# Changing a Nanobody Against an HTH cro/C1-Type Protein

The target is an HTH cro/C1-type domain-containing protein from Gammaproteobacteria.

Target sequence: MLNKRFSERLNKELDNIGVPEATAERIEILSKLIKIPKFKAEALLNGITSPDEAVLKTLAQELEVNADWLIGKSDSKSGAH

Starting nanobody, numbered sequentially: QVQLVESGGGMVQPGGSLRLSCAASGFAVSDHRMSWVRRAPGKGPEWVSVIAALSGFTSYADSVEGRFTISRDNAKNTLYLQMNSLKPEDTALYYCARGVGRNSDLDRGYWGQGTQVTVSS

Backbone model:
Amino acid sequence: MLNKRFSERLNKELDNIGVPEATAERIEILSKLIKIPKFKAEALLNGITSPDEAVLKTLAQELEVNADWLIGKSDSKSGAH
Amino acid sequence: QVQLVESGGGMVQPGGSLRLSCAASGFAVSDHRMSWVRRAPGKGPEWVSVIAALSGFTSYADSVEGRFTISRDNAKNTLYLQMNSLKPEDTALYYCARGVGRNSDLDRGYWGQGTQVTVSS
Repeated sequence: MLNKRFSERLNKELDNIGVPEATAERIEILSKLIKIPKFKAEALLNGITSPDEAVLKTLAQELEVNADWLIGKSDSKSGAH
Repeated sequence: QVQLVESGGGMVQPGGSLRLSCAASGFAVSDHRMSWVRRAPGKGPEWVSVIAALSGFTSYADSVEGRFTISRDNAKNTLYLQMNSLKPEDTALYYCARGVGRNSDLDRGYWGQGTQVTVSS
């Protein structure tokens, strides 16, 4: 499922920039990183929802990964975007 | 072309402070994840700190948290590492890197040549 693959990739890339693993802290930090309410950040982290285009673009830039890879539409992590 | 040039290293006594600089060219530091990585004598590379591209979120290795501060000056296109309360175990060659995270393959980033920090009595 794209939402599950997205959440797995998102969580791994947040680890890569040192965001704490503790659930409450991660939700709060993600909420601030991309300027969305905590409940939306929680839904993204748990694979309940997909990001809209604006949120996806912001995440891809912050995490320095390809947007299509992050959302689970490509297996190629690197690439232009 | 991408270039990273570190400076500001030197010898300092325990408890002292240093500020490292990393002058970047060929890209804007504000557009990319920037990191400091260090290599102590006889050891492999150790990730020290990162600053995220857009948000400016900062994170530190446990060994340096509370003592080191990463920052950037976008007007000067320069990344900094302020190092306070230095310990002998902070002795290392310090590198500025683009595209390197805590768990990144070290062969994939852009790196400078490093600046030596030596903390000794």

All structures and binding effects here are computed, and none has been measured.

1. Problem: The first design makes the changes A53N, F57S, G101A and N103L. In the starting nanobody, F57 rests against target I17, G18, V19, I29 and L33, while A53 grazes target Q61 and E62. G101 grazes target N16, with which N103 has a backbone hydrogen bond. Does predicted binding get worse or better? Solution: Much worse, most likely. No reliable bound arrangement emerges. Removing the ring from a hydrophobic patch is a plausible cause, though the changes cannot be separated.

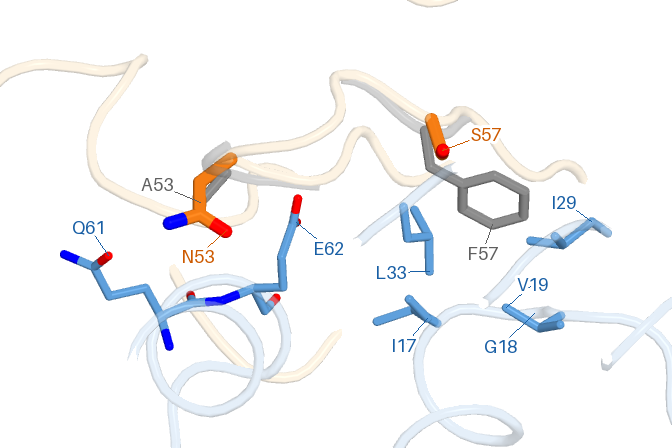
F57S and A53N laid onto the earlier pose near target I17, V19, I29, L33 and E62, with old side chains gray, new ones orange and target residues blue. The close-ups each come from a single predicted structure, whose polar contacts are dashed; only those that persist from model to model count as bonds in the text.

2. Problem: Binder R33, in CDR1, has a backbone hydrogen bond with target E64. Does R33Y reduce predicted affinity? Solution: Yes, it seems to fall sharply. The binder can no longer be placed with confidence. A bulky, rigid ring may fit poorly where a flexible chain lay.

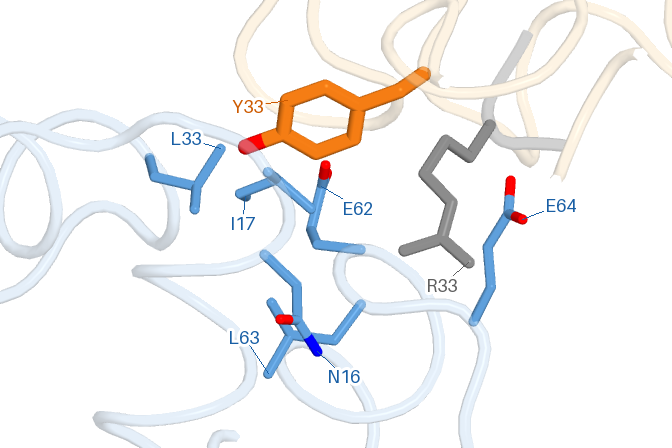
R33Y beside target I17, E62, L63 and E64.

3. Problem: Binder S59, in CDR2, sits against G18 in a target loop. Can S59V be regarded as beneficial for engaging the target? Solution: No, it is predicted to be very detrimental. The docking becomes uncertain. A branched, nonpolar side chain may crowd the loop, and it offers the target backbone no hydrogen bond.

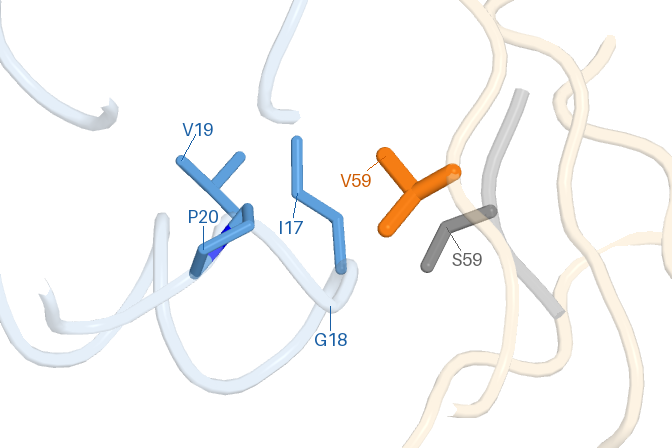
S59V beside target I17, G18, V19 and P20.

4. Problem: The starting design remains the template, with R33 linked to target E64 by a backbone hydrogen bond. What would you expect R33K to do to binding strength? Solution: Probably strengthen it, so R33K enters the template. Lysine keeps that bond, lies against target I17 and E64, and hydrogen-bonds to the backbone of target L63. The shorter, slimmer chain apparently puts its polar tip within reach of that backbone.

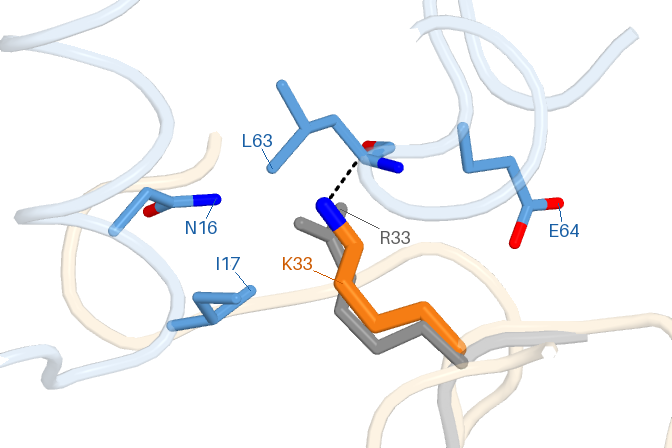
R33K among target N16, I17, L63 and E64.

5. Problem: This design combines S59G, S104K, R108Y and G109D. In the template, S59 touches target G18 and hydrogen-bonds to the target's I17 backbone, and S104 hydrogen-bonds to target N16. R108 and G109 have no lasting target contact. Does modelled binding get worse or better? Solution: Far worse, most likely. No dependable complex forms in the prediction. Losing both serine hydroxyls could be responsible, but so could the other changes.

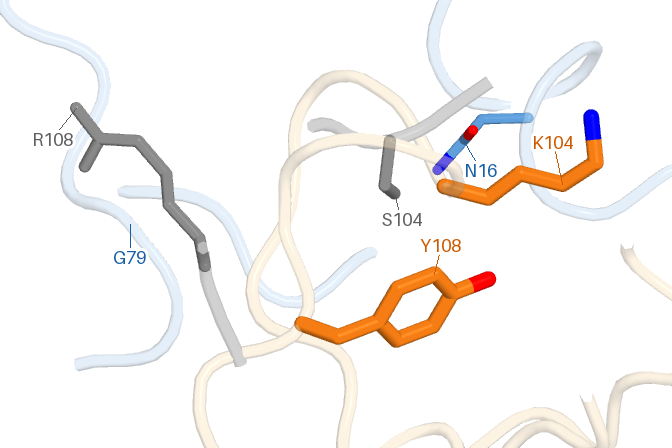
S104K and R108Y laid onto the earlier pose, with target N16 and G79.

6. Problem: Binder A52, in CDR2, only brushes target I17 and E62. Does A52L reduce computed affinity? Solution: No, it seems to increase, and A52L joins the template. Leucine nestles against target I17, L33 and E62, probably filling space that alanine leaves empty. Binder A53 and S59 gain hydrogen bonds involving backbone, to target E62 and G18 respectively, while F57 gives up target L33.

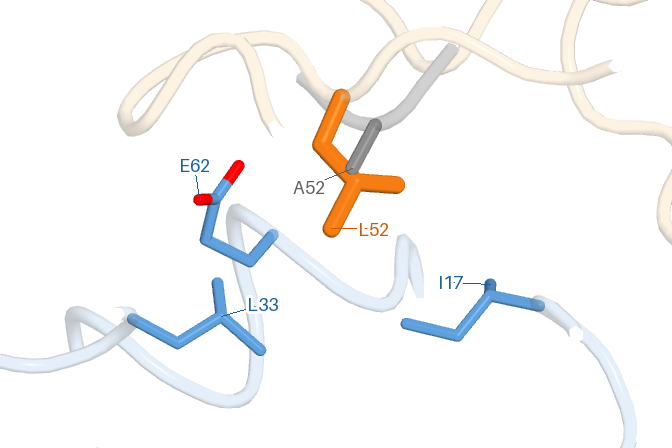
A52L among target I17, L33 and E62.

7. Problem: Binder R98, in CDR3, makes no consistent contact with the target. Can R98N be regarded as beneficial? Solution: No, it is predicted to be inconsequential and is not kept. Asparagine just reaches target E64. Binder N103 settles against target N16, but hydrogen bonds from A53 to target E62 and from S104 to target N16 disappear. These shifts may offset one another.

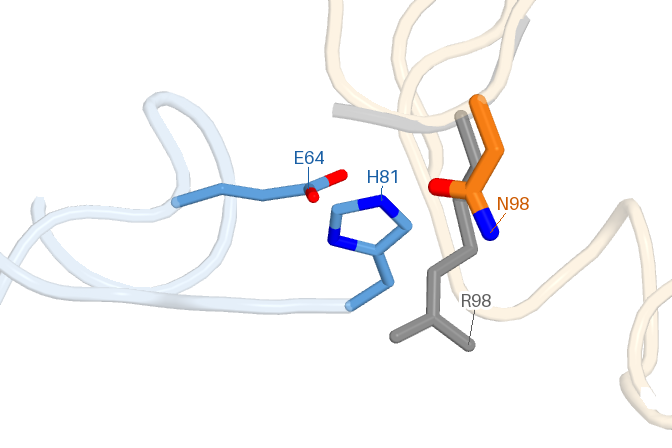
R98N with target E64 and H81.

8. Problem: Binder L52 contacts target I17, L33 and E62. What would you expect L52M to do to binding strength, if anything? Solution: Probably nothing, so leucine stays. Methionine holds target I17 and E62 but misses L33, and the hydrogen bonds gained in design 6 lapse. This suggests that hydrophobic bulk at position 52 matters more than those particular bonds.

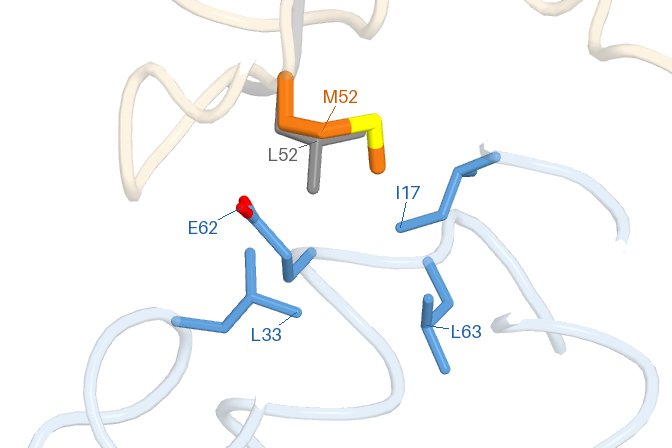
L52M among target I17, L33, E62 and L63.

9. Problem: Consider A53G, F57I, G99A and R108S together. Binder A53 has a backbone hydrogen bond with target E62, and F57 covers target I17, V19 and I29. G99 and R108 skim target E64 and H81, respectively. Is predicted binding worse or better? Solution: Much worse, most likely. G53 and A99 keep the old contacts and S108 has none, while I57 meets only target L33. Uncovering the patch beneath the ring is a likely contributor, though it is not tested alone.

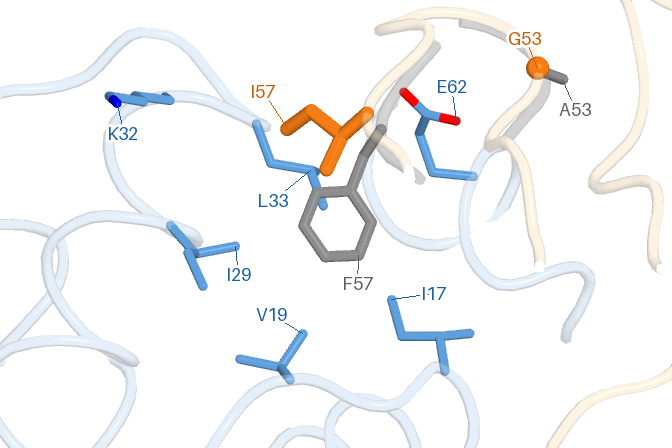
F57I and A53G near target I17, V19, I29, L33 and E62.

10. Problem: Binder K33 hydrogen-bonds to the target's L63 backbone and lies against target E64, with which it also has a backbone hydrogen bond. Does K33Q reduce predicted affinity? Solution: No, it seems steady, and the template keeps lysine. Glutamine preserves these contacts and also bonds to the target's E62 backbone. Binder D31, W47 and F57 gain contacts with target Q61, I17 and L33, respectively. A flexible hydrogen-bond donor appears sufficient here, even without a positive charge.

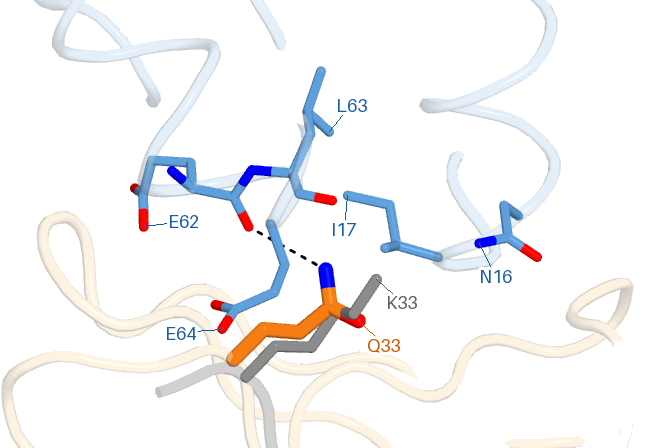
K33Q beside target I17, E62, L63 and E64.

11. Problem: Binder S55, in CDR2, touches target L33 and makes both backbone and side-chain hydrogen bonds with target E62. Can S55N be regarded as beneficial? Solution: No, it is predicted to be strongly detrimental. Asparagine retains these interactions and adds a bond to the target's L33 backbone, while binder A53 loses its bond to target E62. The contacts do not explain the drop, since designs 7 and 8 tolerate that same loss.

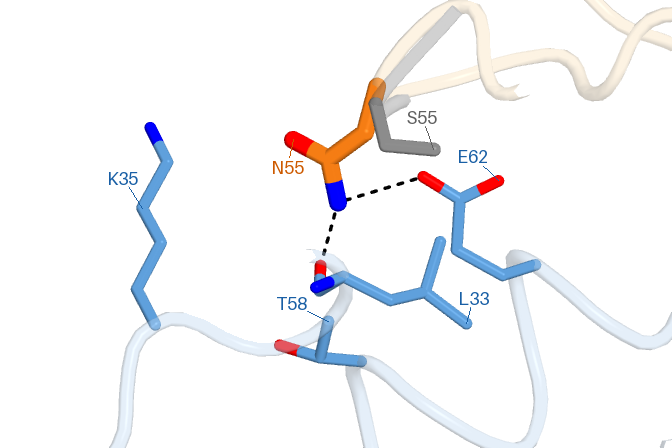
S55N near target L33, K35, T58 and E62.

12. Problem: This design carries L52R, L54R, S55K and G101W. Binder L52 contacts target I17, L33 and E62. L54 and S55 both hydrogen-bond to target E62 and touch target Q61 and L33, respectively, while G101 brushes target N16. What is the expected effect on binding strength? Solution: Probably a severe weakening. The binder finds no convincing position. Three added positive charges may be hard to accommodate at this partly hydrophobic surface, and tryptophan could also disturb CDR3.

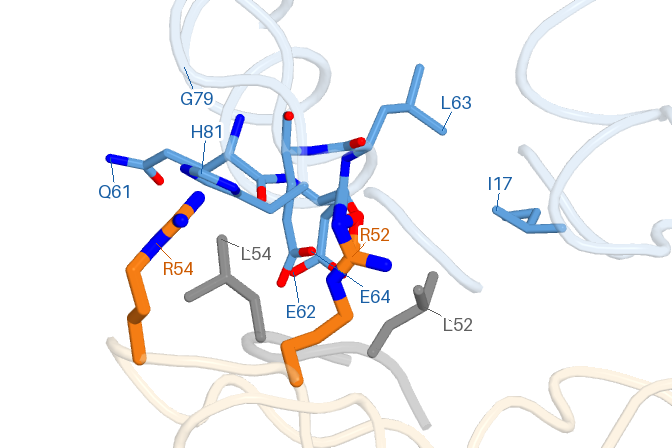
L52R and L54R with target I17, Q61, E62, L63 and E64.

13. Problem: Take V29F, F57Y, N103Y and R108D together. Binder F57 covers target I17, V19 and I29, and N103 has a backbone hydrogen bond with target N16. R108 skims target H81, and V29 has no stable target contact. Does predicted binding get worse or better? Solution: Better, most likely, and all four changes enter the template. Y57 stays on target V19 and I29, while Y103 keeps the backbone bond and leans on target D15. F29 and D108 make no lasting contact. Binder K33 shifts its packing from target E64 to I17, and S59 loses its bond to target G18. The added aromatic surface at 103 may help, but no single change can take the credit.

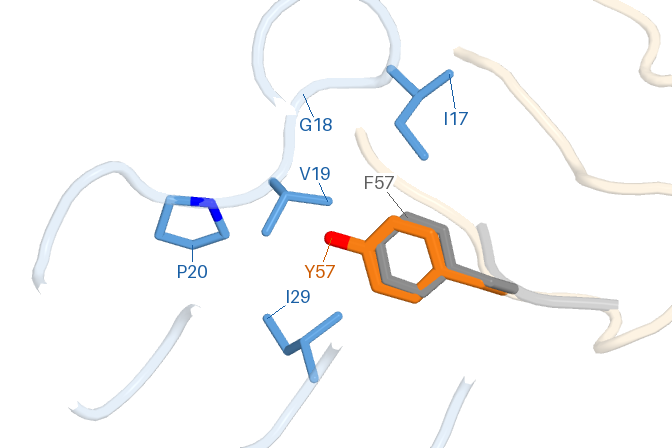
F57Y beside target I17, G18, V19, P20 and I29.

14. Problem: The changes are D31R, H32K, Y57V and G101L. Binder H32 touches and hydrogen-bonds to target E64, which D31 grazes. Y57 covers target V19 and I29, and G101 brushes target N16. Does this set reduce modelled affinity? Solution: Yes, it seems to fall steeply. K32 and K33 form salt bridges with target E64, R31 still only grazes it, and L101 meets target N16 and I17. However, V57 contacts only target L33, and R102 and Y103 lose bonds to target N16. The new charge pairs apparently cannot make up for disruption elsewhere.

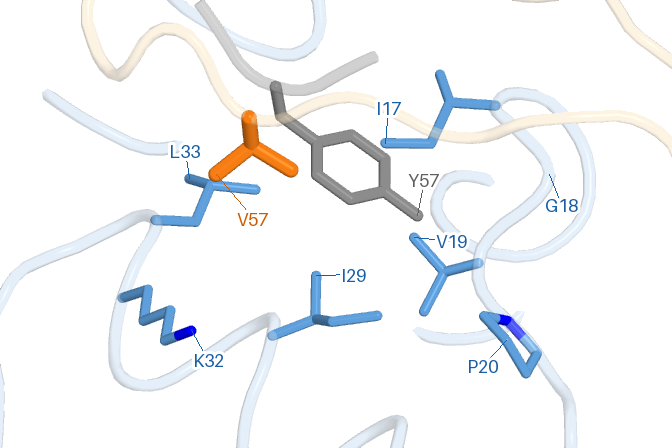
Y57V near target I17, V19, I29 and L33.

15. Problem: This design combines H32K, K33H, Y103S and S104L. Binder H32 hydrogen-bonds to target E64, and K33 contacts target I17, L63 and E64. Y103 contacts target D15 and N16, the latter just within reach of S104. Can the combination be regarded as beneficial? Solution: No, it is predicted to be highly detrimental. K32 touches target E64 without a hydrogen bond, and H33 keeps only target E64. S103 trades target D15 for another bond to N16, while L104 has no steady contact. Target L33 passes from binder L52 to Y57. The lost CDR1 hydrogen bonds are plausible contributors.

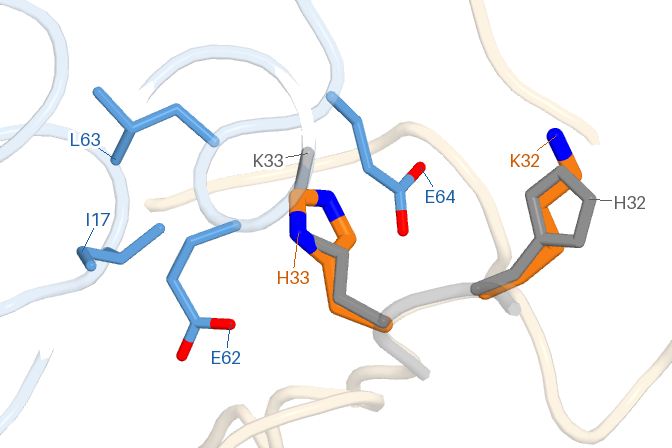
K33H and H32K beside target I17, E62, L63 and E64.

16. Problem: Consider D31I, H32F, Y57K and S59R. Binder D31 grazes target E64 and H32 hydrogen-bonds to it. Y57 lies on target V19 and I29, and S59 engages target I17 and G18. What would you expect for binding strength? Solution: Probably a large loss. No trustworthy docking results. Phenylalanine cannot supply histidine's hydrogen bond, and long charged chains may suit the target's I17 to V19 stretch poorly, though individual effects are unresolved.

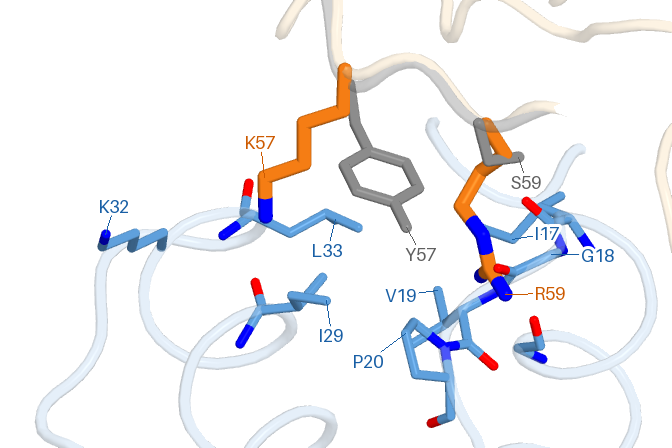
Y57K and S59R laid onto the earlier pose near target I17, G18, V19 and I29.

17. Problem: The changes are L52R, A53Y, S59N and R102N. Binder L52 contacts target I17, L33 and E62, and A53 skims target E62. S59 engages target I17 and G18, while R102 holds target N16 through packing and backbone hydrogen bonds. Is computed binding worse or better? Solution: Far worse, most likely. The bound geometry is uncertain. As in design 12, arginine at 52 may bring charge into a hydrophobic space, but neither design isolates it.

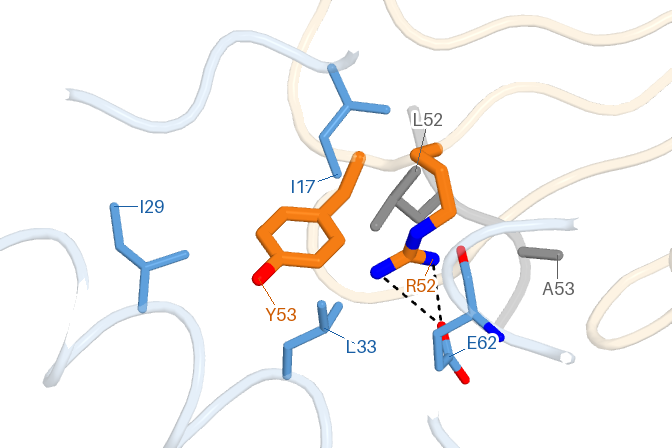
L52R and A53Y near target I17, I29, L33 and E62.

18. Problem: Binder A28, in CDR1, has no regular contact with the target. Does A28T reduce predicted affinity? Solution: No, it seems steady, and alanine stays. Threonine also lies outside the interface, which probably explains the tolerance. Binder K33 gains a salt bridge with target E64 without evident benefit.

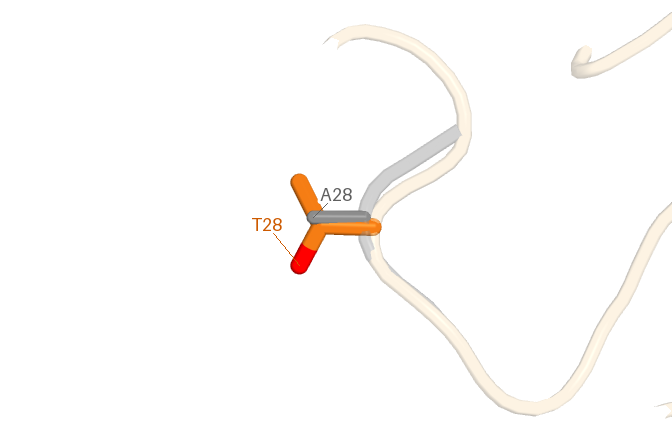
A28T, with no target residue close enough to be drawn.

19. Problem: Binder S55 still touches target L33 and hydrogen-bonds to target E62. Can S55K be regarded as beneficial? Solution: No, it is predicted to be very detrimental. Lysine lies against both residues and keeps the backbone bond, but loses the side-chain bond and approaches the like-charged target K35. Binder L52 loses its packing on target E62, and L54 its backbone bond there. Repulsion may contribute, although the result for neutral asparagine suggests that this position also needs a small residue.

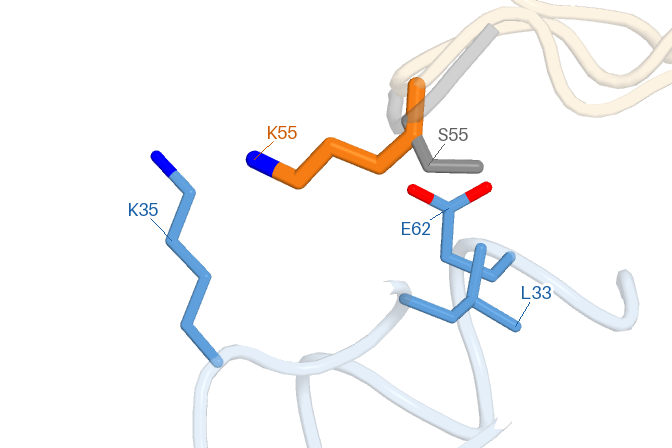
S55K beside target L33, K35 and E62.

The best design overall is design 13, which carries V29F, R33K, A52L, F57Y, N103Y and R108D. It is predicted to bind far better than the starting nanobody, and its interface is modelled with confidence.

Final sequence: QVQLVESGGGMVQPGGSLRLSCAASGFAFSDHKMSWVRRAPGKGPEWVSVILALSGYTSYADSVEGRFTISRDNAKNTLYLQMNSLKPEDTALYYCARGVGRYSDLDDGYWGQGTQVTVSS

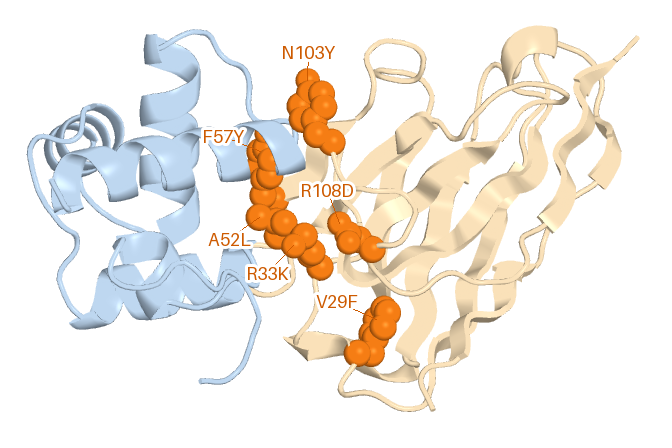
The whole final complex, with the target pale blue, the binder pale orange and side chains that differ from the start as orange spheres.

The predictions favor a binder whose CDR2 covers the target's hydrophobic I17, V19, I29 and L33. Binder position 52 does well with leucine or methionine, alongside V50 on target I17. Position 57 appears to want an aromatic ring, although every nonaromatic replacement comes with other changes. Serine is favored at 55, where it joins L54 in bonding to target E62, and at 59, against the target backbone at I17 and G18.

Around this core, the predictions favor well-placed hydrogen bonds. Binder H32 pairs with target E64, and lysine or glutamine at 33 reaches the target's L63 backbone. In CDR3, R102 and Y103 make backbone hydrogen bonds with target N16, and Y103 also rests on target D15.

The clearest things to avoid in the binder are tyrosine at 33, asparagine or lysine at 55, and valine at 59. The combined changes also argue, less directly, against arginine at 52, removing the ring at 57, and accepting salt bridges to target E64 at the cost of hydrophobic packing and the bonds to target N16.